# Fitting a helical minibinder to a SipL SPOCS domain

A tyrosine on one of the target's strands, with a second tyrosine in the loop just after it, formed the landmark of this largely hydrophobic site. The target was a SipL SPOCS domain-containing protein from Erysipelotrichales, and the binder was a 78-residue minibinder. Every structure and outcome described here was computed, and none was measured.

Target sequence: MLINQNELEKLCKYLYPKLFDYKDIVLNNLEIKIDNYIHIKANLNYYNIDTKLKAIARIRVENEIIIDIKGVIKYGIINLDLNKVLKETVKDIPYLVINDESIIIDNEYIKDIKLKDEYVSIELK

Starting binder: SRRRRELMRALRERQRELKREFERARRRLRELEERLREEGDDEELEREVREQRVITLELAAMVFVNPAIQFLVSFLMQ

The predicted pose of the binder on its target:
Amino acid sequence: MLINQNELEKLCKYLYPKLFDYKDIVLNNLEIKIDNYIHIKANLNYYNIDTKLKAIARIRVENEIIIDIKGVIKYGIINLDLNKVLKETVKDIPYLVINDESIIIDNEYIKDIKLKDEYVSIELK
Amino acid sequence: SRRRRELMRALRERQRELKREFERARRRLRELEERLREEGDDEELEREVREQRVITLELAAMVFVNPAIQFLVSFLMQ
């Protein structure tokens, strides 16, 4: 399965509000660029708080799916480390491991995920 | 897919908890900001407002990030 960066951007913009039923969060802008990494820039509004997210990720598929991610969430002069936010968000959640730089997810059915110029390739087992 | 369903349930429960914590933090921030407007220049109160603002923003970020994780889990653990 091949998904180019424009398709991924559209999919995220379409699905994110439908999966998230909290009416006060508005995704104003989302940019996704794919090379050997996934680059994410988002602008959100939450209770009239204008928030900017910037992240870079890489995906490795082994016995588990490993997402190496770094990022920052910005509000004015306040910068929040994305990994710290992720750890606190999923504190005590089973089957989901977050360490300092990575999200680790059980892999039941994915053989490989490859990041190429402007697309991602997903191969199933 | 029992693990996926259990994980999704846990993430949704966490989201409800995070929303409650955020609402409490937001109420406290409003109370502190109102006191600051009424009492004027009070350095300790100004510090409390700044500290509470950071706490509220951290919770807001978690409320935002949780659905992104739910989306990720839905997509990758299908």
């Amino acid at each position: 399965m091949l998904i180019n960066q424009n398709e991924l951007e559209k999919l995220c913009k379409y699905l994110y509000p439908k999966l998230f039923d909290y009416k006060d969060i508005v995704l104003n802008n989302l940019e996704i660029k794919i090379d050997n990494y996934i680059h994410i820039k988002a602008n959100l509004n939450y209770y009239n708080i204008d928030t900017k997210l910037k992240a870079i990720a890489r995906i490795r598929v082994e016995n588990e799916i490993i997402i190496d991610i770094k990022g920052v969430i910005k509000y004015g002069i306040i910068n929040l480390d994305l990994n710290k936010v992720l750890k606190e968000t999923v504190k005590d959640i089973p089957y989901l491991v977050i360490n300092d730089e990575s999200i680790i997810i059980d892999n039941e059915y994915i053989k490989d995920i490859k990041l190429k110029d402007e697309y991602v390739s997903i191969e199933l087992k | 897919s029992r693990r996926r369903r259990e994980l999704m349930r846990a993430l949704r429960e966490r989201q409800r908890e995070l929303k409650r914590e955020f609402e409490r933090a937001r109420r406290r921030l409003r109370e502190l900001e109102e006191r600051l407007r009424e009492e004027g220049d009070d350095e300790e109160l100004e510090r409390e407002v700044r500290e509470q603002r950071v706490i509220t923003l951290e919770l807001a970020a978690m409320v935002f990030v949780n659905p992104a994780i739910q989306f990720l889990v839905s997509f990758l653990m299908q």

Binder helix 1 initially ran past the target's loop residues I93 to Y95 and reached target Y46 and Y47. Helix 2 lay along a nonpolar surface that included target Y16, V85 and L86. Each variant was compared with the parent sequence, meaning the best design up to that point. Edited positions always belong to the binder.

## 1. R3->K and P67->Y

With R3->K in helix 1 and P67->Y in helix 2, predicted binding was stronger. Lysine kept arginine's salt bridge to target D106 and its contact with target Y95. Proline had rested on target Y16 and F20, whereas tyrosine met L19 and F20. The larger ring may have suited that oily patch, but its effect was not isolated. Both edits entered the parent sequence.

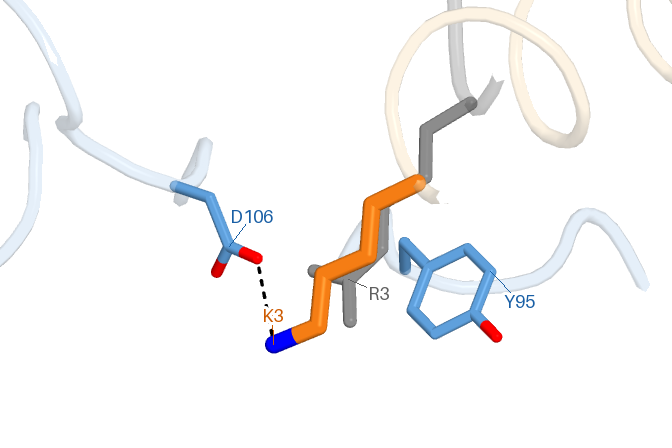
R3->K beside target Y95 and D106, with the old side chain gray, the new one orange and target residues blue. Each close-up shows one of several predicted models, with close polar atoms joined by dashes; a bond that most other predictions lack is treated as absent in the text.

## 2. K3->M, E58->M and N66->H

The combination of K3->M, E58->M and N66->H was predicted to impair binding severely. The variant could not be placed reliably, so its contacts were unknown. In the parent, K3 had paired with target D106, while E58 and N66 in helix 2 had touched target L80 and T89. Losing the salt bridge may have contributed. The edits were dropped.

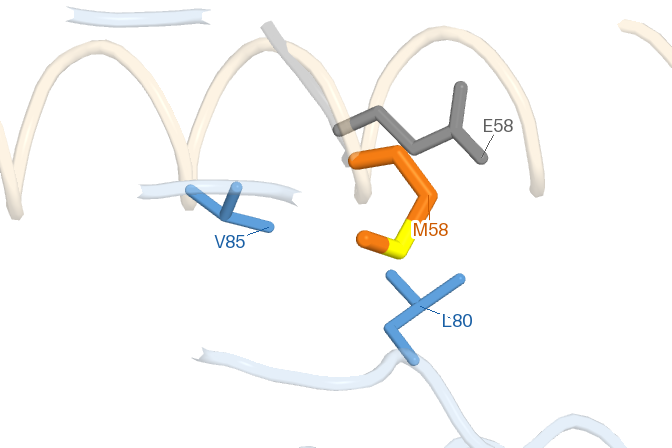
E58->M near target L80 and V85, with the variant laid onto the earlier design's pose.

## 3. E6->D and A60->D

The modelled interface deteriorated sharply with E6->D and A60->D. In helix 1, the shorter aspartate still touched target Y95 but lost glutamate's hydrogen bond to it. In helix 2, alanine had grazed target F20 and I25, while aspartate pressed against Y46. A carboxylate probably paid a price for shedding water among these side chains. Neither edit was kept.

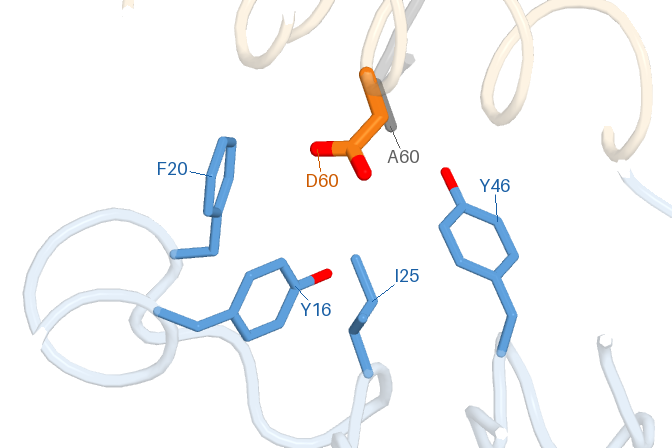
A60->D among target Y16, F20, I25 and Y46.

## 4. S1->H and V65->Y

S1->H together with V65->Y made predicted binding much weaker. At the binder's N-terminus, serine's hydrogen bond to target E108 gave way to a faint contact with Y109. In helix 2, valine had nestled against target V85, L86 and T89. Tyrosine exchanged L86 for L82, and binder A61 lost touch with target V85, suggesting that the ring was too bulky. The parent sequence stood.

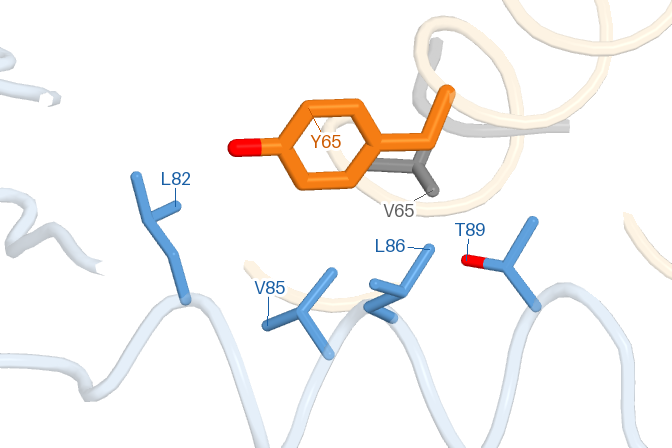
V65->Y against target L82, V85, L86 and T89.

## 5. S1->D, R26->K and F71->Y

S1->D, R26->K and F71->Y left predicted binding about the same. Aspartate replaced the hydrogen bond to target E108 with a nearby like charge. In helix 1, lysine preserved arginine's contact with target Y22. In helix 2, phenylalanine had only brushed target L11, while tyrosine leaned on target L19. Small gains and losses may have cancelled, and nothing was carried forward.

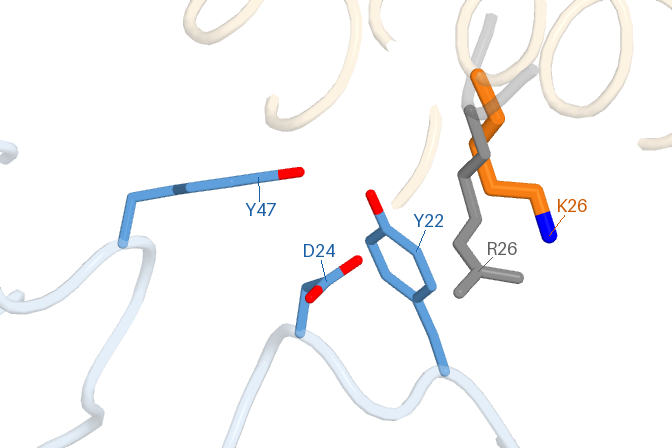
R26->K near target Y22, D24 and Y47.

## 6. R14->Y and V54->M

R14->Y and V54->M were predicted to diminish binding greatly. From helix 1, arginine had hydrogen-bonded to the backbone of target E88 and T89. Tyrosine kept only the E88 bond, though it touched T89 and I93. Arginine's several donors plausibly suited the backbone carbonyls there better than a hydroxyl did. In helix 2, methionine retained valine's contact with target I78 but lost Y75. Both edits were discarded.

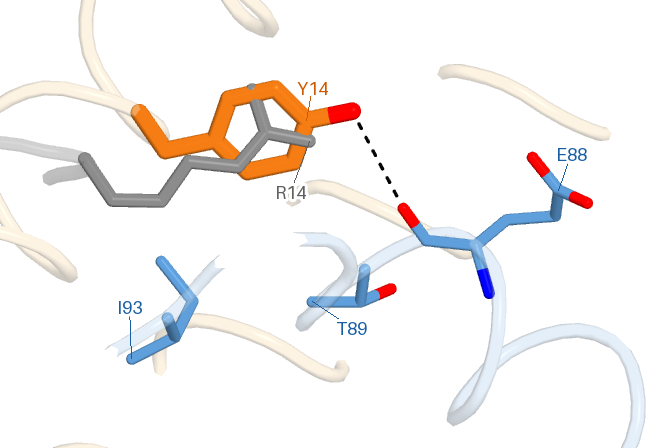
R14->Y beside target E88, T89 and I93.

## 7. R53->K, L76->I and Q78->L

Predicted binding was far weaker with R53->K, L76->I and Q78->L. In helix 2, arginine had bonded to the backbone of target Y46 and rested on Y75, but lysine found no lasting partner. Position 76 still met target I65, and the terminal residue still just skimmed target Y109. Binder F75 lost target I3 and I122, so packing may have loosened at both ends of the helix. The variant was set aside.

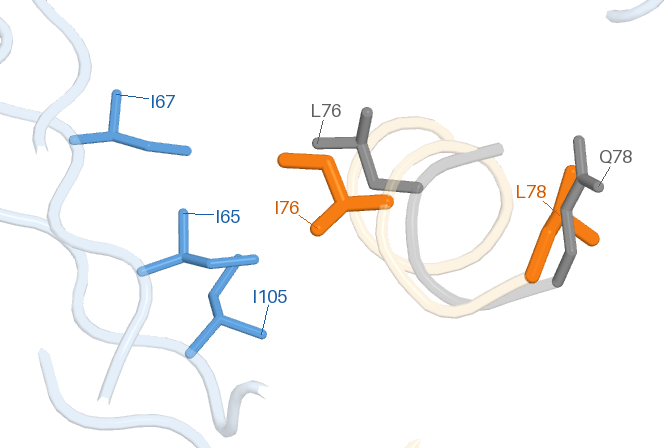
L76->I and Q78->L with target I65, I67 and I105, the old binder laid onto the new pose.

## 8. L7->W and L11->I

Two helix 1 edits, L7->W and L11->I, were predicted to impair binding. Tryptophan kept leucine's contact with target L96, added Y95 and I105, and hydrogen-bonded to the P94 backbone. Isoleucine stayed on target I93. However, binder E6 and A10 lost their packing against target Y95 and I93, as if the large ring had displaced its neighbours. The parent sequence was retained.

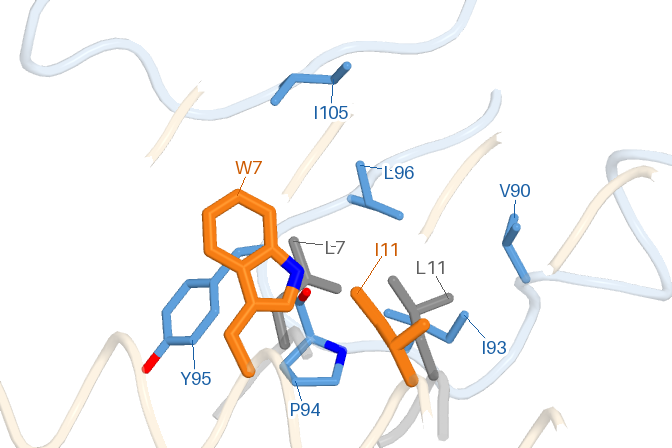
L7->W and L11->I with target V90, I93, P94, Y95, L96 and I105.

## 9. L11->V and F64->M

The modelled interface was rated much as before with L11->V and F64->M. Valine maintained the contact with target I93. In helix 2, phenylalanine had touched target F20, and flexible methionine reached both F20 and Y16. Both edits preserved hydrophobic character, which may explain the tolerance. Neither was adopted.

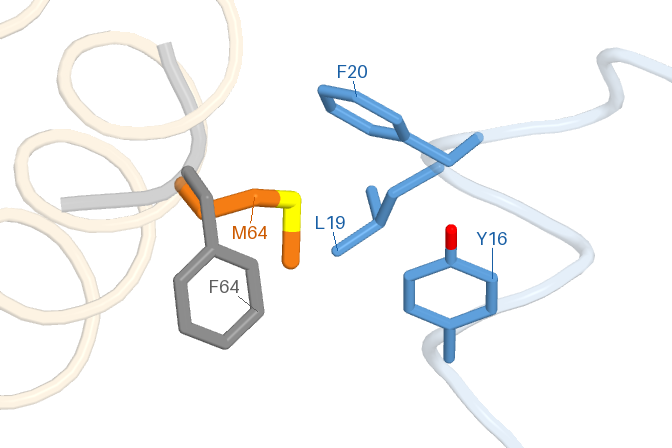
F64->M near target Y16, L19 and F20.

## 10. L11->D and T56->I

L11->D with T56->I left predicted binding much weaker. Aspartate gave up leucine's contact with target I93 and hydrogen-bonded to Y95 instead. Position 56 in helix 2 remained marginal, grazing target Y46 and now Y47. The likelier cost was placing a charge where a hydrophobic side chain had covered I93. The edits were dropped.

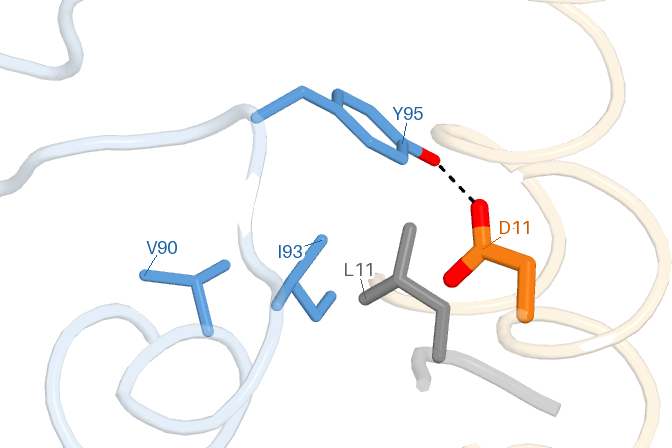
L11->D near target V90, I93 and Y95.

## 11. E33->D and L57->A

E33->D and L57->A were predicted to boost binding. In helix 1, glutamate had scarcely reached target Y47, and aspartate made no persistent contact. In helix 2, leucine had touched target Y46, Y75 and L80, with a backbone hydrogen bond to Y46. Alanine sat against Y75 and I78. Meanwhile, binder F22 regained target Y46 and Y47, and binder E23 bonded to Y47. The smaller side chain may have let the helices settle differently. Both edits joined the parent sequence.

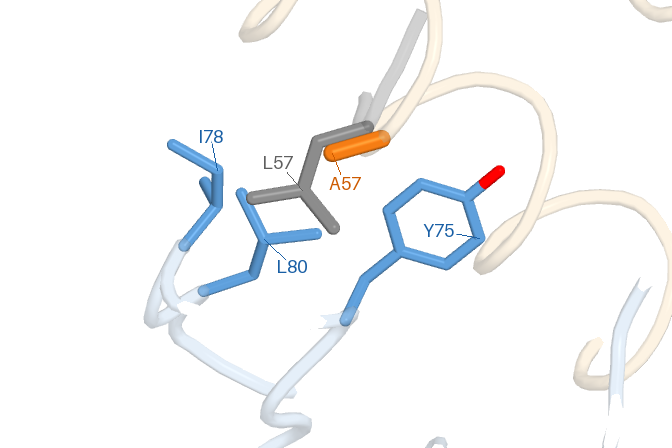
L57->A with target Y75, I78 and L80, the old binder laid onto the new pose.

## 12. F22->V, F64->I and Y67->P

The modelled interface improved with F22->V, F64->I and Y67->P. In helix 1, valine kept target Y46 and Y47 while releasing target Y22. At position 64, phenylalanine had met target Y16, L44 and L53. Isoleucine met L44, Y46 and T51, with a backbone hydrogen bond to Y16. The restored proline kept target Y16 and F20 but lost L19, showing that a tyrosine here was dispensable in this setting. Smaller side chains may have fitted better around the target's aromatic rings. All three edits were carried forward.

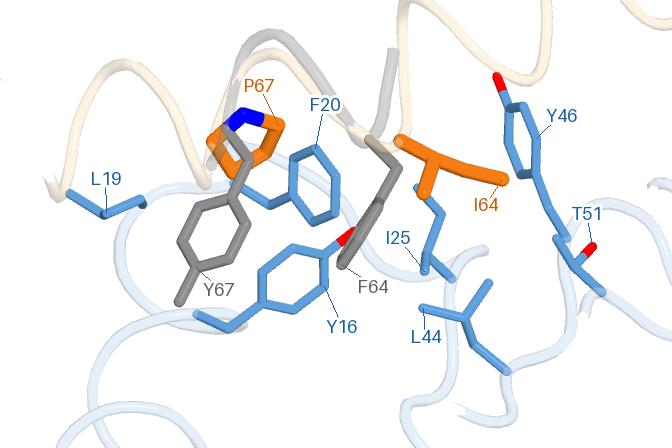
F64->I and Y67->P with target Y16, L19, F20, I25, L44, Y46 and T51.

## 13. L7->M and K19->H

Predicted binding hardly moved with L7->M and K19->H, both in helix 1. Methionine added target Y95 to the existing L96 contact. Histidine kept lysine's contact with target Y22 and hydrogen-bonded to Y46 and Y47. Binder R14 lost its packing against target T89 and I93, perhaps offsetting those gains. The parent sequence stayed unchanged.

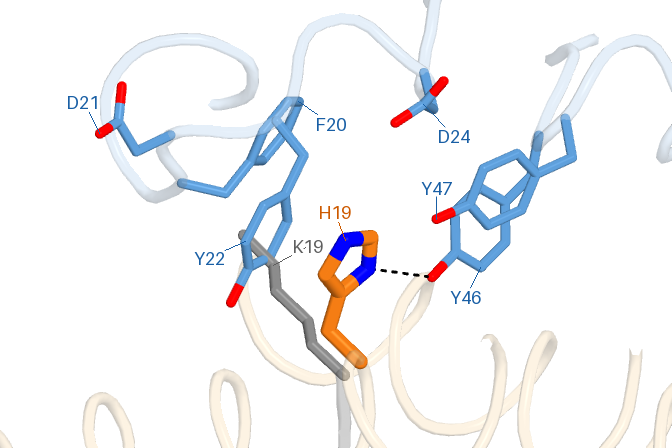
K19->H among target F20, D21, Y22, D24, Y46 and Y47.

## 14. L7->I and L72->E

L7->I and L72->E made no appreciable difference to predicted binding. Isoleucine touched target Y95 as well as L96. In helix 2, leucine had rested on target I67, whereas glutamate only skimmed I67 and I103. The contacts did not explain why a charge was tolerated beside these hydrophobic residues. The edits were not kept.

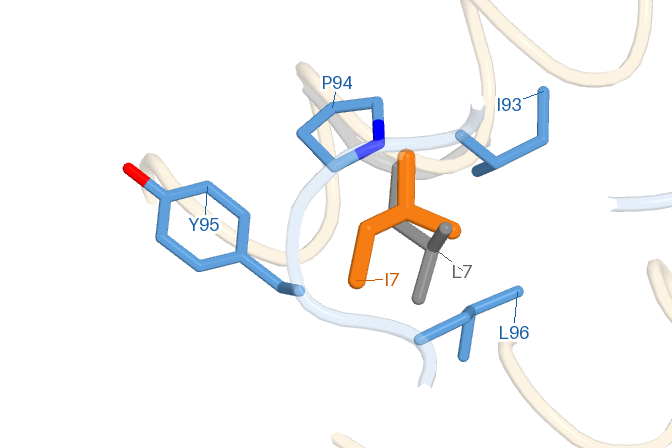
L7->I beside target I93, P94, Y95 and L96.

## 15. E23->V, I64->V and L72->M

With E23->V, I64->V and L72->M, predicted binding held roughly level. In helix 1, valine removed both a repulsion with target D24 and a hydrogen bond to Y47. Valine at 64 kept target L44 and Y46 but lost T51 and the Y16 bond. Methionine extended from target I67 to I103 and I105. These trades apparently balanced, and the parent sequence remained.

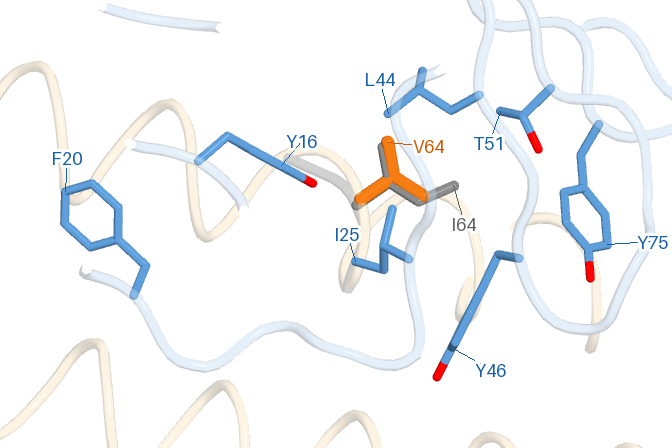
I64->V among target Y16, F20, I25, L44, Y46, T51 and Y75.

## 16. I69->F and Q70->Y

The helix 2 edits I69->F and Q70->Y left predicted binding essentially unchanged. Phenylalanine retained target L86, T89 and V90 and added L96, I98 and I103. Glutamine had lacked a regular partner, while tyrosine met target L19 and F20. Losses elsewhere, including binder A10's contact with target P94, may have cancelled the added packing. Neither edit was adopted.

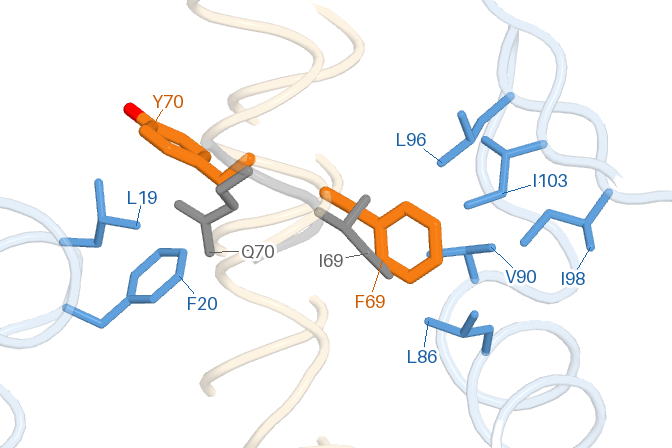
I69->F and Q70->Y with target L19, F20, L86, V90, L96, I98 and I103.

## 17. L11->R, A68->L and L72->A

L11->R, A68->L and L72->A were predicted to diminish binding. Arginine still lay against target I93, but brought a charge with it. In helix 2, leucine at 68 turned a slight contact with target Y16 into a fuller one, while alanine at 72 lost target I67. Binder V65 also lost target L86. Since glutamate had been tolerated at 72, the charge at 11 or crowding at 68 seemed the more plausible cause. The variant was discarded.

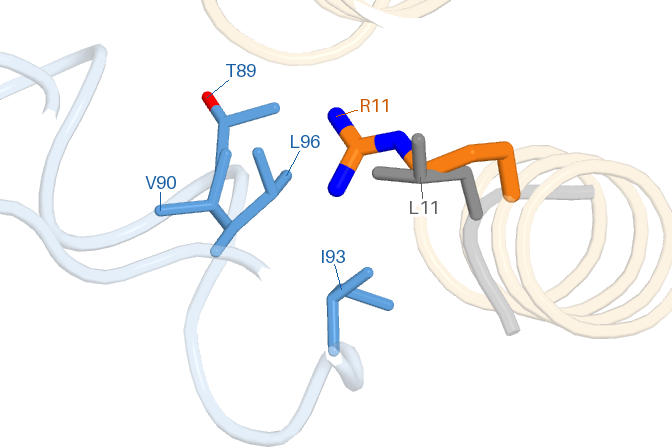
L11->R near target T89, V90, I93 and L96.

## 18. E23->R, I64->M and L76->F

Predicted binding stayed about the same with E23->R, I64->M and L76->F. Arginine removed the repulsion with target D24 but lost the Y47 hydrogen bond. Methionine kept the bond to target Y16 and traded L44 for I25 and Y75. Phenylalanine spread from target I65 to I105, I110 and I113, while binder F71 and F75 lost target L11 and I3, respectively. Packing seemed redistributed rather than improved, and the edits were dropped.

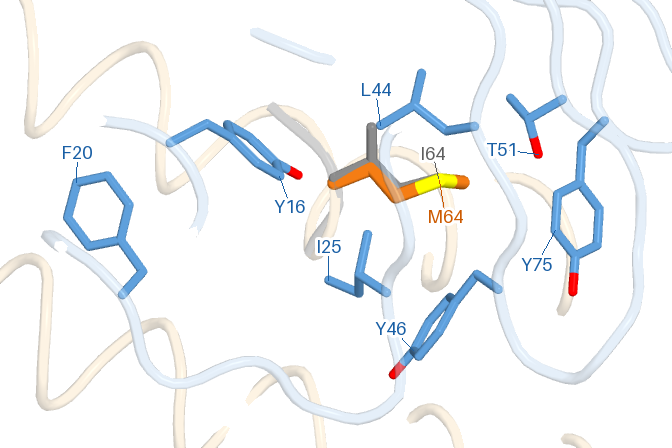
I64->M among target Y16, F20, I25, L44, Y46, T51 and Y75.

## What the target wants from a binder

The best design was variant 12, which differed from the start by R3->K, F22->V, E33->D, L57->A and F64->I. Its predicted binding was far stronger than the start's, and its interface was modelled with confidence.

Final binder: SRKRRELMRALRERQRELKREVERARRRLRELDERLREEGDDEELEREVREQRVITAELAAMVIVNPAIQFLVSFLMQ

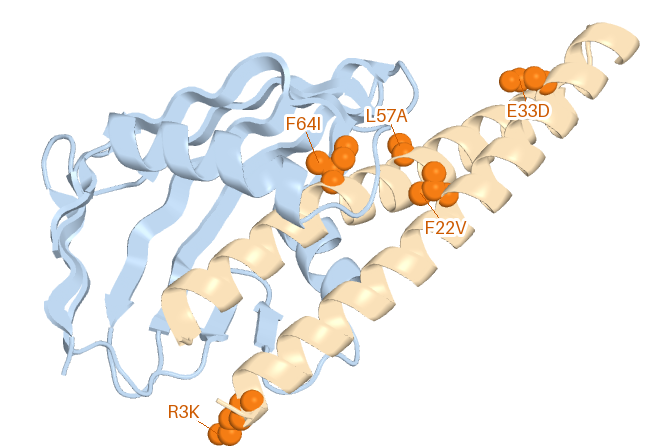
The final complex, with the target pale blue, the binder pale orange and side chains that differ from the start as orange spheres.

Because edits always came in groups, preferences at single positions remained inferences. On binder helix 2, the predictions favored a compact nonpolar face: alanine at 57 and 60 beside target Y75, a medium aliphatic residue at 64 near target Y46, and valine at 65 against target V85 and L86. Binder I69, F71, F75 and L76 extended this face, but enlarging 69 or 76 brought no net predicted gain.

On helix 1, the predictions favored aliphatic residues at 7, 11 and 22, covering target L96, I93 and the Y46/Y47 pair, respectively. The polar anchors were a positive charge at 3 for target D106, glutamate at 6 for target Y95, and arginine at 14 for the backbone of target E88 and T89.

The predictions argued against a charge at binder position 11, aspartate at 60, large rings at 7 or 65, and disturbing those polar anchors. Overall, they favored side chains that fitted without displacing their neighbours over those that simply touched more of the target.